# Mutating a minibinder against a peptidase M15A domain

The target is the peptidase M15A C-terminal domain-containing protein from Pseudomonadota.

Target sequence: MNLKLSFHPEFCQDTLCHSDTALRCGLDNSCPPELLDNLGRLSALLGDIHRSLNICTGALKVNSGFRAEALNEKVGGVPNSQHCVGLAADVVCPEFGSPYDLALAIAQLPCEFDQLILEFGKWVHVSAAPLGQTPRRECLSIFSKDEGYLEGIVKR

Starting binder: MTKEELRERLRAEENSSEVLQAIYNVAAKHGGSLNYEELAESDDVARDAAEVFRRLGFPVEEQ

Modelled complex:
């Protein structure tokens, strides 16, 4: 079967792979071909969120999407991060509200996110499930590494 | 990097999930949540935070 790569215009490969850290460090952060299906699933999920919340064009900002292993190490990301397999993005939308407001609104949508995490009160981590896996729709918050993950979208 | 320069850099990057992810690792190493005042108050914490900026490719002066 020929898999068709489909990217939402707002969440194209360039947007999902852009990293200021990779540029500063001279790292290649292009998505490998074997992960493009994952990245396409992420793009579609972000497009669904963008449409469902009636967000203006360009207002849902991707702070971090795909992270090659070297980039993930530089930023101190966890091993086996969903970012490293092209399934996760860190997003904000100041026009919509705070990261808490955005996370809470996404949590109430019927969209098929796997994880939705309010991280450090500063951005929303949203991920798609791998092909063949049922999205968990798991909602978490984290405010410090010592405290760890909390259930639900928590306001601090 | 002086502590004042560190505070300025932290403020400038407060909306970067890449930078903040690395800074949260420093906070965890020192047993705390991210707090700009705490990061720059202790010489050990400030040194670790400044090293994050060097690792992430920001210009760093050697003196």
């Amino acid at each position: 079967m020929n898999l068709k790569l489909s990217f939402h215009p707002e969440f194209c490969q360039d947007t999902l792979c852009h990293s200021d850290t990779a540029l500063r460090c001279g790292l290649d952060n292009s998505c490998p071909p074997e992960l493009l299906d994952n990245l396409g699933r992420l793009s579609a999920l972000l497009g669904d969120i963008h449409r469902s919340l009636n967000i203006c064009t360009g207002a849902l900002k991707v702070n971090s999407g795909f992270r090659a292993e070297a980039l993930n190490e530089k930023v101190g990301g966890v091993p086996n991060s969903q970012h490293c397999v092209g399934l996760a993005a860190d997003v904000v939308c100041p026009e919509f509200g705070s990261p808490y407001d955005l996370a809470l609104a996404i949590a109430q949508l019927p969209c098929e996110f796997d994880q939705l995490i309010l991280e450090f009160g500063k951005w929303v981590h949203v991920s798609a499930a791998p092909l063949g896996q049922t999205p968990r729709r798991e909602c978490l918050s984290i405010f410090s590494k010592d405290e760890g993950y909390l259930e639900g979208i928590v306001k601090r | 990097m002086t502590k004042e320069e560190l505070r300025e850099r932290l403020r400038a990057e407060e909306n970067s999930s890449e930078v903040l992810q690395a800074i949260y690792n420093v906070a965890a190493k020192h047993g705390g949540s991210l707090n700009y005042e705490e990061l720059a108050e202790s010489d050990d914490v400030a040194r670790d935070a400044a090293e994050v900026f060097r690792r992430l490719g920001f210009p760093v002066e050697e003196q």

Nothing here is measured in a laboratory: every structure and outcome is a computed prediction.

## S to F at position 17, E to Q at position 18

This candidate is predicted to diminish binding sharply relative to the starting binder, the first incumbent. In the incumbent's second helix, S17 hydrogen-bonds to target D90, and E18 to target S19 and T21. Phenylalanine replaces a small hydroxyl with a bulky ring, and glutamine removes a charge. Either could disrupt these bonds, but the candidate cannot be placed reliably on the target.

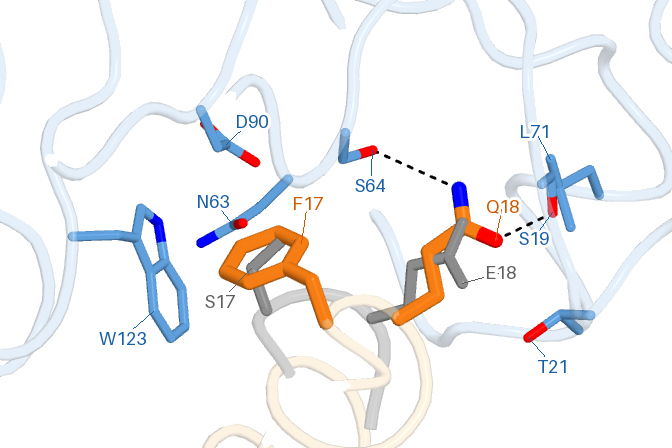
S to F at position 17 and E to Q at position 18 near target S19, T21 and D90, with old side chains gray, new ones orange and target residues blue. Here and below, any dashes link polar atoms that lie close in one sampled model; a bond that most other predictions lack is treated as absent in the text.

## E to F at position 18, L to D at position 20, Y to L at position 24, F to W at position 58

Together these mutations are expected to hurt badly, and no dependable complex emerges. In the incumbent, L20 rests against target K122 and W123, Y24 against target F120, and F58 against target R24. Aspartate probably replaces leucine's nonpolar surface poorly, while phenylalanine cannot reproduce the side-chain hydrogen bonds of binder E18.

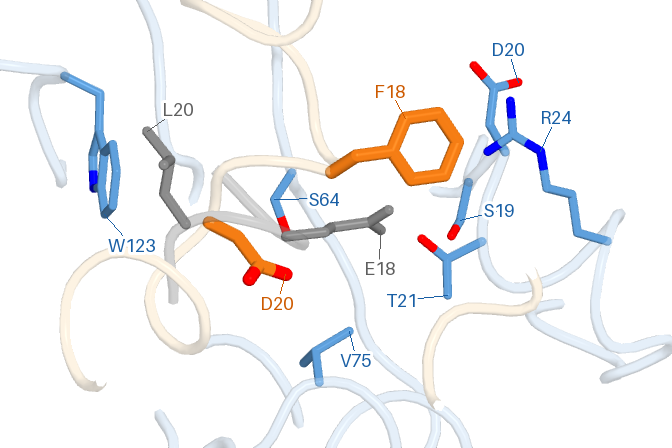
E to F at position 18 and L to D at position 20, near target S19, T21 and W123.

## N to D at position 15, E to N at position 18, L to A at position 20, A to D at position 22

The set is predicted to be strongly deleterious. Its placement is uncertain, but shortening binder E18 and L20 may leave their partners out of reach. Aspartate also puts a charge where binder A22 meets nonpolar target V75. Binder N15 has only a glancing contact with target N63 to lose.

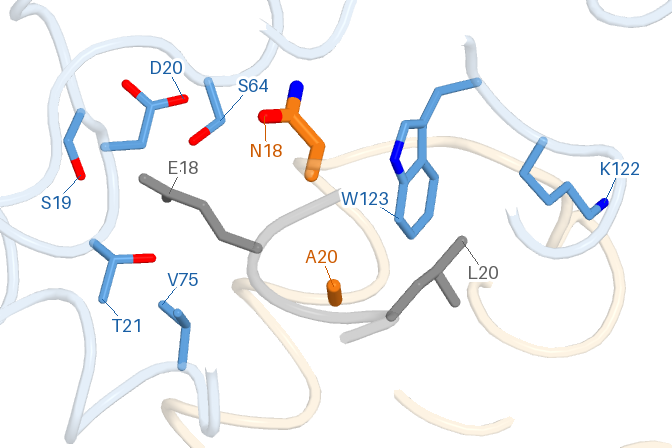
E to N at position 18 and L to A at position 20, overlaid on the incumbent's pose near target T21 and W123.

## N to H at position 15, A to L at position 22, L to I at position 56, F to V at position 58

Binding is predicted to diminish greatly. Binder L22 still touches target V75 but loses the backbone hydrogen bond to it. Binder I56 gives up leucine's packing against target K74 and V75, while H15 and V58 keep their predecessors' contacts. Bonds to the backbones of target T21 and G76 also disappear, suggesting that the second helix shifts, at a cost that new contacts from binder Q21 do not repay.

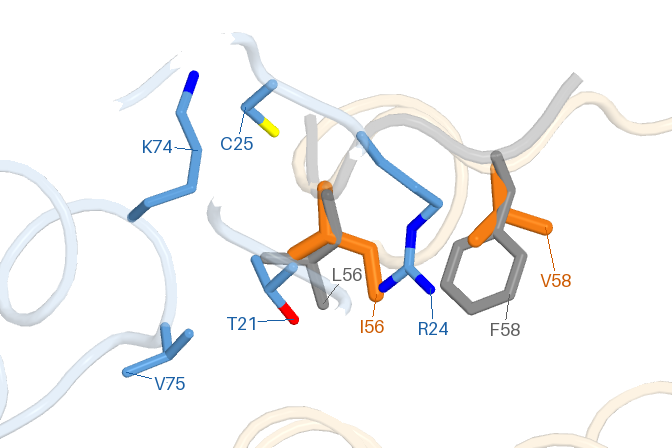
L to I at position 56 and F to V at position 58, beside target R24, K74 and V75.

## Y to A at position 24, A to S at position 28, S to L at position 33, A to R at position 46

This combination is predicted to boost binding and becomes the incumbent. Binder L33 reaches target F120 and K122, where serine had no steady partner, and A24 still meets target F120 without tyrosine's ring. Binder S28 only brushes target residues 144 to 146, where alanine packed against K145, and binder R46 makes no lasting contact. Added nonpolar packing from the loop may explain the gain, although no mutation is isolated.

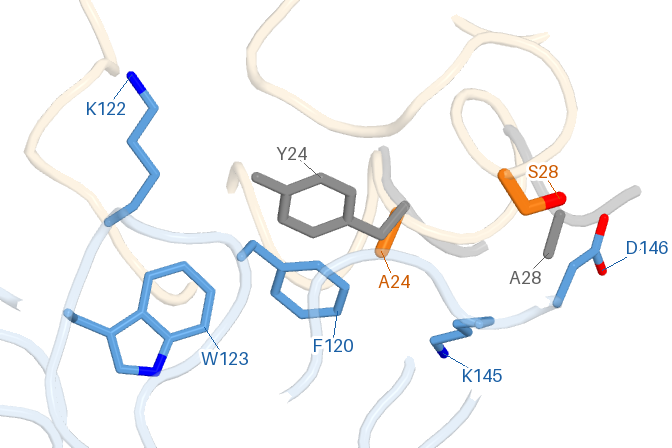
Y to A at position 24 and A to S at position 28, near target F120, K145 and D146.

## R to L at position 7, R to K at position 47

The pair is predicted to be beneficial and is carried forward with the previous four mutations. Neither position touches the target steadily, before or after, so direct contacts do not explain the result. Elsewhere, binder S28 gains a hydrogen bond to the target K145 backbone, L33 moves to target F143, and L34 picks up target F120. The binder may be settling differently.

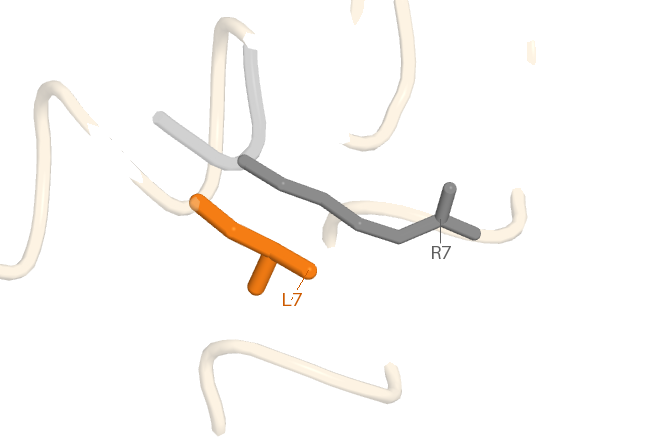
R to L at position 7, with no target residue close enough to draw.

## N to S at position 25, L to V at position 33, R to W at position 55, F to A at position 58

Against the new incumbent, these mutations are expected to hurt severely. No reliable pose is found. Binder N25 and R55 normally hydrogen-bond to the backbones of target G76 and K74, respectively, and their replacements may lack the reach or geometry. Valine and alanine also offer less surface to target F143 and R24.

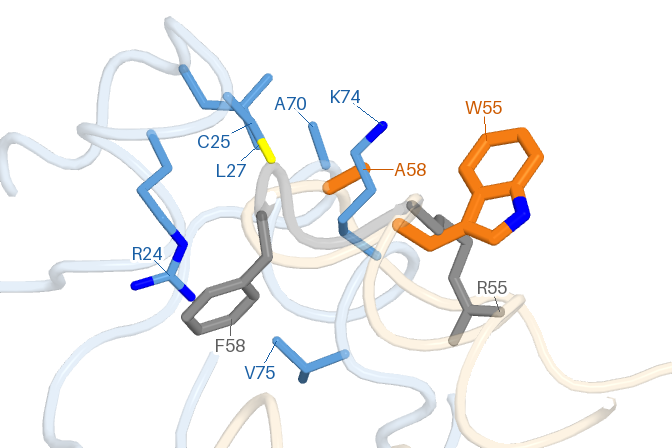
R to W at position 55 and F to A at position 58, overlaid on the incumbent's pose near target R24 and K74.

## L to W at position 56, F to Q at position 58

The predicted effect is strongly deleterious, with no trustworthy docking arrangement. Binder L56 fits against target K74 and V75 in the incumbent, while its backbone bonds to target R24. Tryptophan may crowd this site, and glutamine removes the aromatic face that binder F58 offers the same arginine.

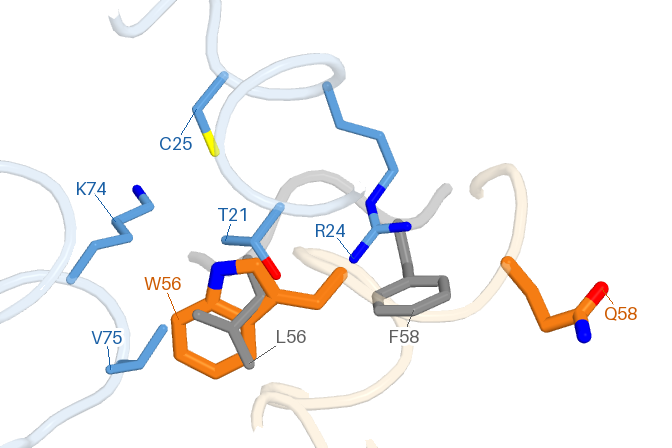
L to W at position 56 and F to Q at position 58, near target R24, K74 and V75.

## S to P at position 17, L to E at position 20, Q to F at position 21, F to W at position 58

This candidate is predicted to diminish binding steeply. Binder E20 gains a salt bridge with target K122, F21 spreads across target E119, F120 and W123, and W58 stays against target R24. However, proline loses serine's hydrogen bond to target D90, and bonds to the backbones of target V75, G76 and K145 vanish. The added contacts apparently cannot replace this polar network.

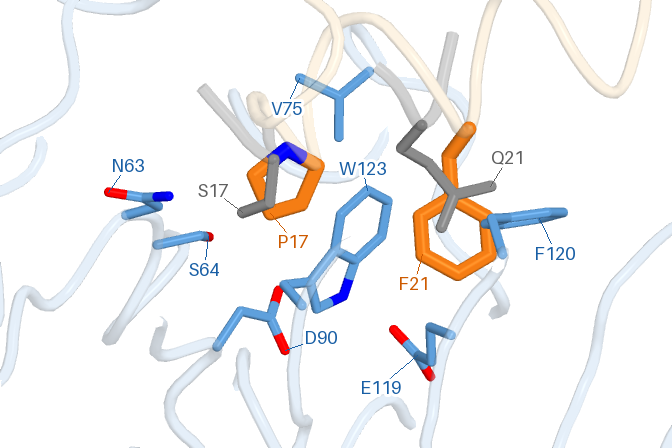
S to P at position 17 and Q to F at position 21, near target D90, F120 and W123.

## N to D at position 15, Y to S at position 36

These mutations are expected to hurt. Binder D15 retains the hydrogen bond to target N63, which uses the binder's backbone. Serine loses the packing of binder Y36 against target K122, a plausible cost because lysine's long hydrocarbon stem suits an aromatic neighbor. Binder S28 also switches its hydrogen bond from target K145 to D146.

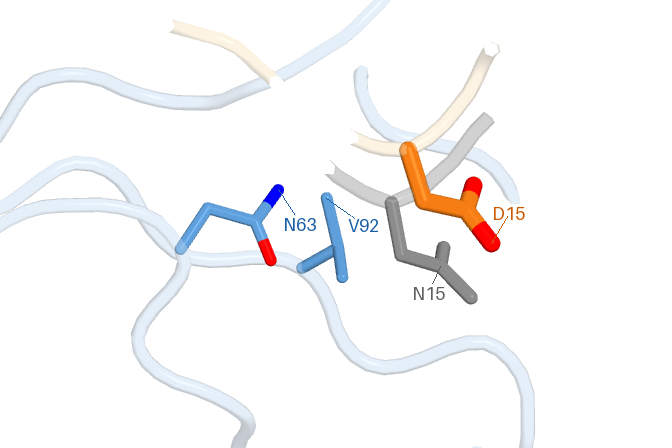
N to D at position 15, beside target N63 and V92.

## E to V at position 18, L to N at position 20, Q to K at position 21, F to D at position 58

The combination is predicted to be highly deleterious, and its position on the target is unresolved. Valine cannot supply glutamate's hydrogen bonds, while asparagine and aspartate make two packing side chains polar. Lysine adds a charge beside target W123. Any of these could contribute.

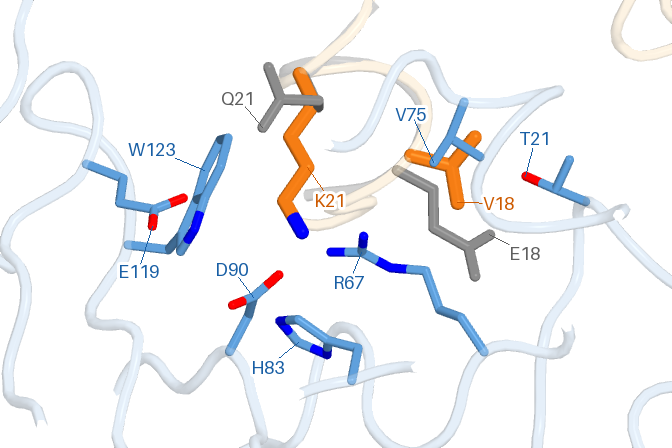
E to V at position 18 and Q to K at position 21, overlaid on the incumbent's pose near target T21 and W123.

## E to P at position 18, L to V at position 34

Predicted binding diminishes drastically, leaving no credible pose. Proline removes the carboxylate that binder E18 presents to target S19 and T21, and it constrains the backbone. Valine may also reach target F120 and K122 less readily than binder L34 does.

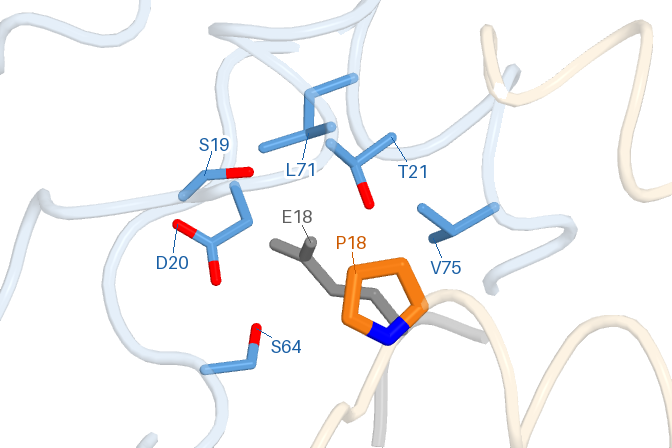
E to P at position 18, overlaid on the incumbent's pose near target S19 and T21.

## L to R at position 34, L to M at position 56

This pair is predicted to be neutral, so the incumbent stays. Binder R34 loses leucine's packing against target F120 and K122, but binder L33 moves from target F143 to F120, perhaps compensating. Binder M56 keeps its contacts with target R24 and V75 while exchanging K74 for T21. A flexible nonpolar side chain seems acceptable here.

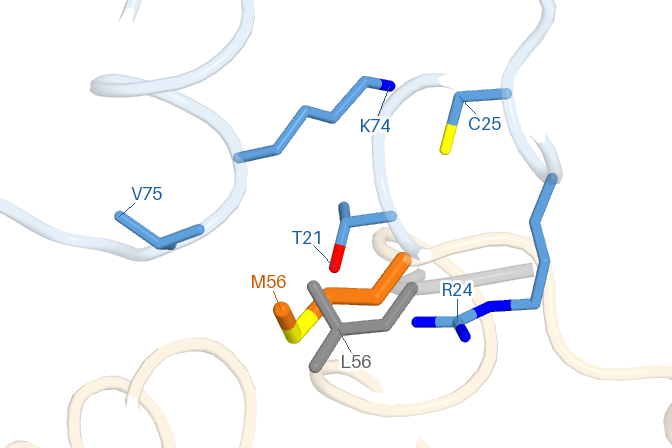
L to M at position 56, among target T21, R24, K74 and V75.

## L to Y at position 20, Q to E at position 21

The candidate is predicted to be deleterious. Binder Y20 adds target F120 to leucine's contacts, but binder Y36 loses target K122. Binder E21 leaves target W123 and forms a salt bridge with target R67, close to the negatively charged D90. Repulsion may offset that attraction.

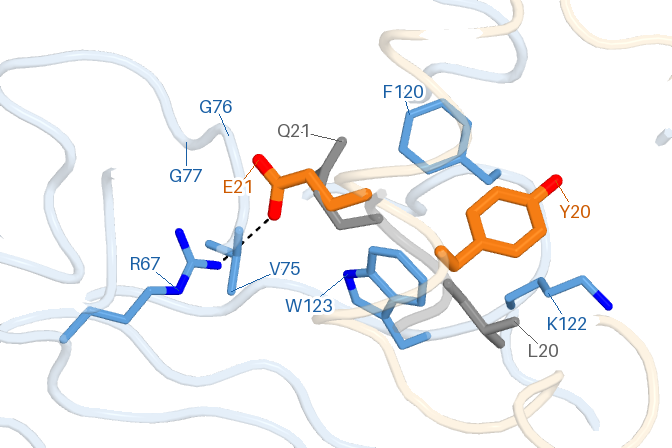
L to Y at position 20 and Q to E at position 21, near target R67, F120 and W123.

## L to W at position 34, Y to F at position 36

These substitutions are expected to hurt binding. Although larger than leucine, binder W34 only grazes target F120 and K122, and binder L33 loses target F143. Binder F36 still lies against target K122. A poorer loop fit is plausible, though loss of the tyrosine hydroxyl may also matter.

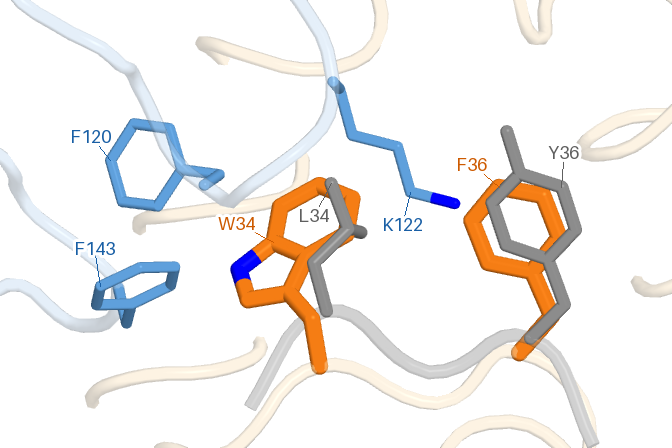
L to W at position 34 and Y to F at position 36, near target F120, K122 and F143.

## L to Y at position 20, S to E at position 28

Binding is predicted to diminish. Binder Y20 again reaches target F120 while binder Y36 loses target K122, suggesting that the added ring displaces a neighbor. Binder E28 forfeits serine's hydrogen bond to the target K145 backbone and brings a like charge near target D146.

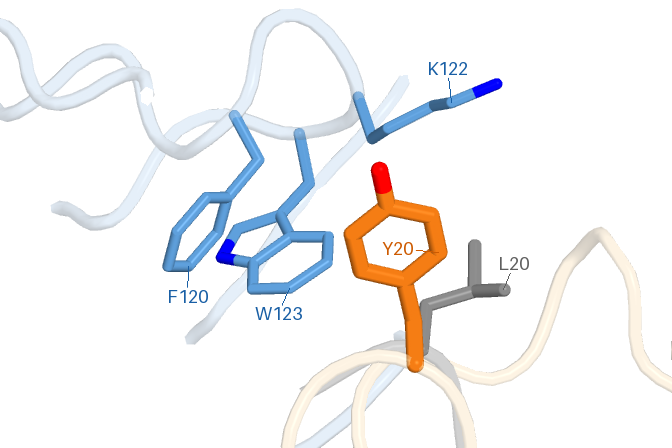
L to Y at position 20, beside target F120, K122 and W123.

## E to D at position 14, S to L at position 16, A to V at position 24, F to W at position 58

This set is predicted to be severely deleterious. The shorter binder D14 loses glutamate's salt bridge with target K122 and sits near acidic target D20, probably trading attraction for repulsion. Binder L16 makes only marginal contacts, while V24 and W58 keep their partners. Hydrogen bonds from binder N15 to target N63 and from binder E18 to the target T21 backbone also go.

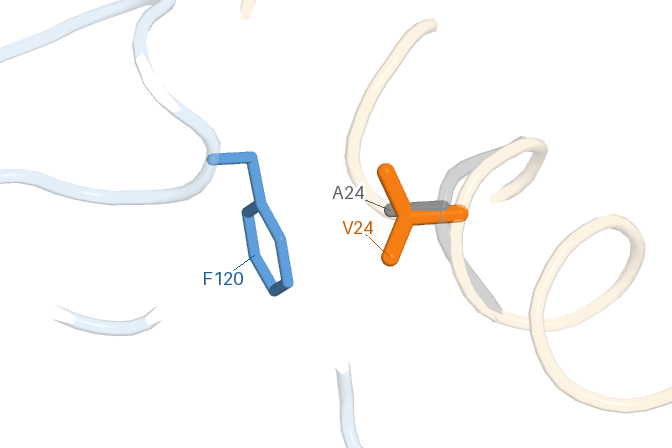
A to V at position 24, beside target F120.

## Q to D at position 21, L to V at position 34

The pair is expected to hurt greatly, and the complex cannot be modelled with confidence. Aspartate may sacrifice the packing of binder Q21 against target W123 and bring negative charge toward target D90. Valine shortens the binder's reach toward target F120 and K122, so the cause remains ambiguous.

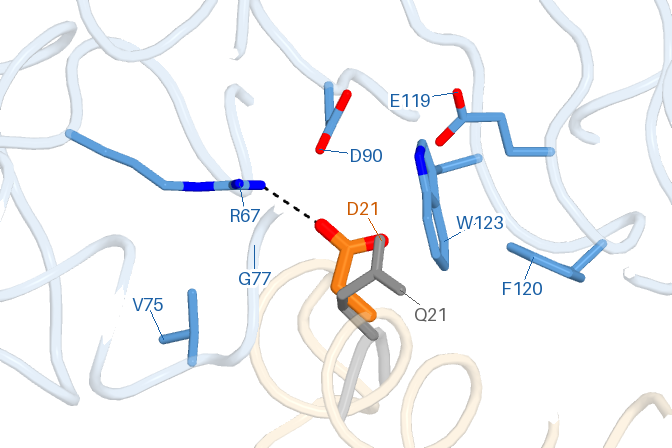
Q to D at position 21, near target R67, D90 and W123.

## N to H at position 15, F to R at position 58

These mutations are predicted to diminish binding sharply, with no convincing placement. Arginine replaces the binder ring lying against target R24 and could repel that residue. Histidine might also disturb the backbone hydrogen bond from binder position 15 to target N63.

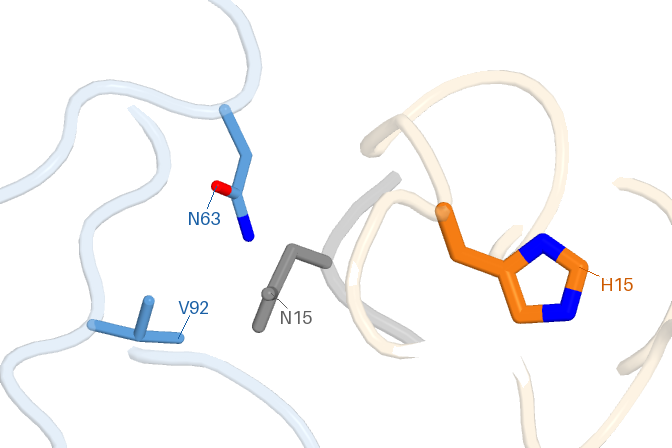
N to H at position 15, overlaid on the incumbent's pose near target N63 and V92.

## The final design and what the target wants

The best design is the sixth candidate. It carries R to L at position 7, Y to A at position 24, A to S at position 28, S to L at position 33, A to R at position 46 and R to K at position 47. Its interface is confidently modelled, and it is predicted to bind far better than the start.

Final binder: MTKEELLERLRAEENSSEVLQAIANVASKHGGLLNYEELAESDDVRKDAAEVFRRLGFPVEEQ

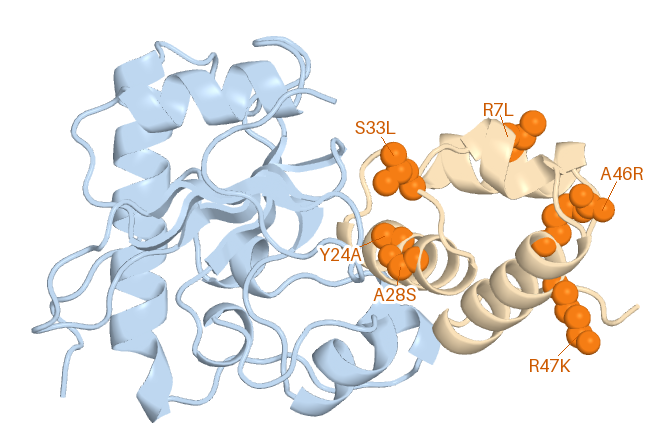
The final complex, with the target pale blue, the binder pale orange and side chains that differ from the start as orange spheres.

The predictions favor a second helix that combines hydrogen bonds with compact packing. Binder S17 offers a small hydroxyl to target D90, and E18 a carboxylate to target S19 and T21. Binder L20 and uncharged Q21 cover target W123, and alanine suffices at position 24 beside target F120. Binder A22, N25 and S28 bond to the backbones of target V75, G76 and K145, respectively.

Around this helix, they favor binder E14 and aromatic Y36 beside target K122, and a loop leucine that reaches target F120 or F143. Binder R55, leucine or methionine at position 56, and F58 engage the patch formed by target R24, K74 and V75.

They disfavor acidic side chains near target D20, D90 or D146, and extra bulk that costs existing contacts. Every candidate replacing binder E18 or F58 is predicted to fare far worse. Because all mutations come in groups, these preferences for individual positions remain inferences.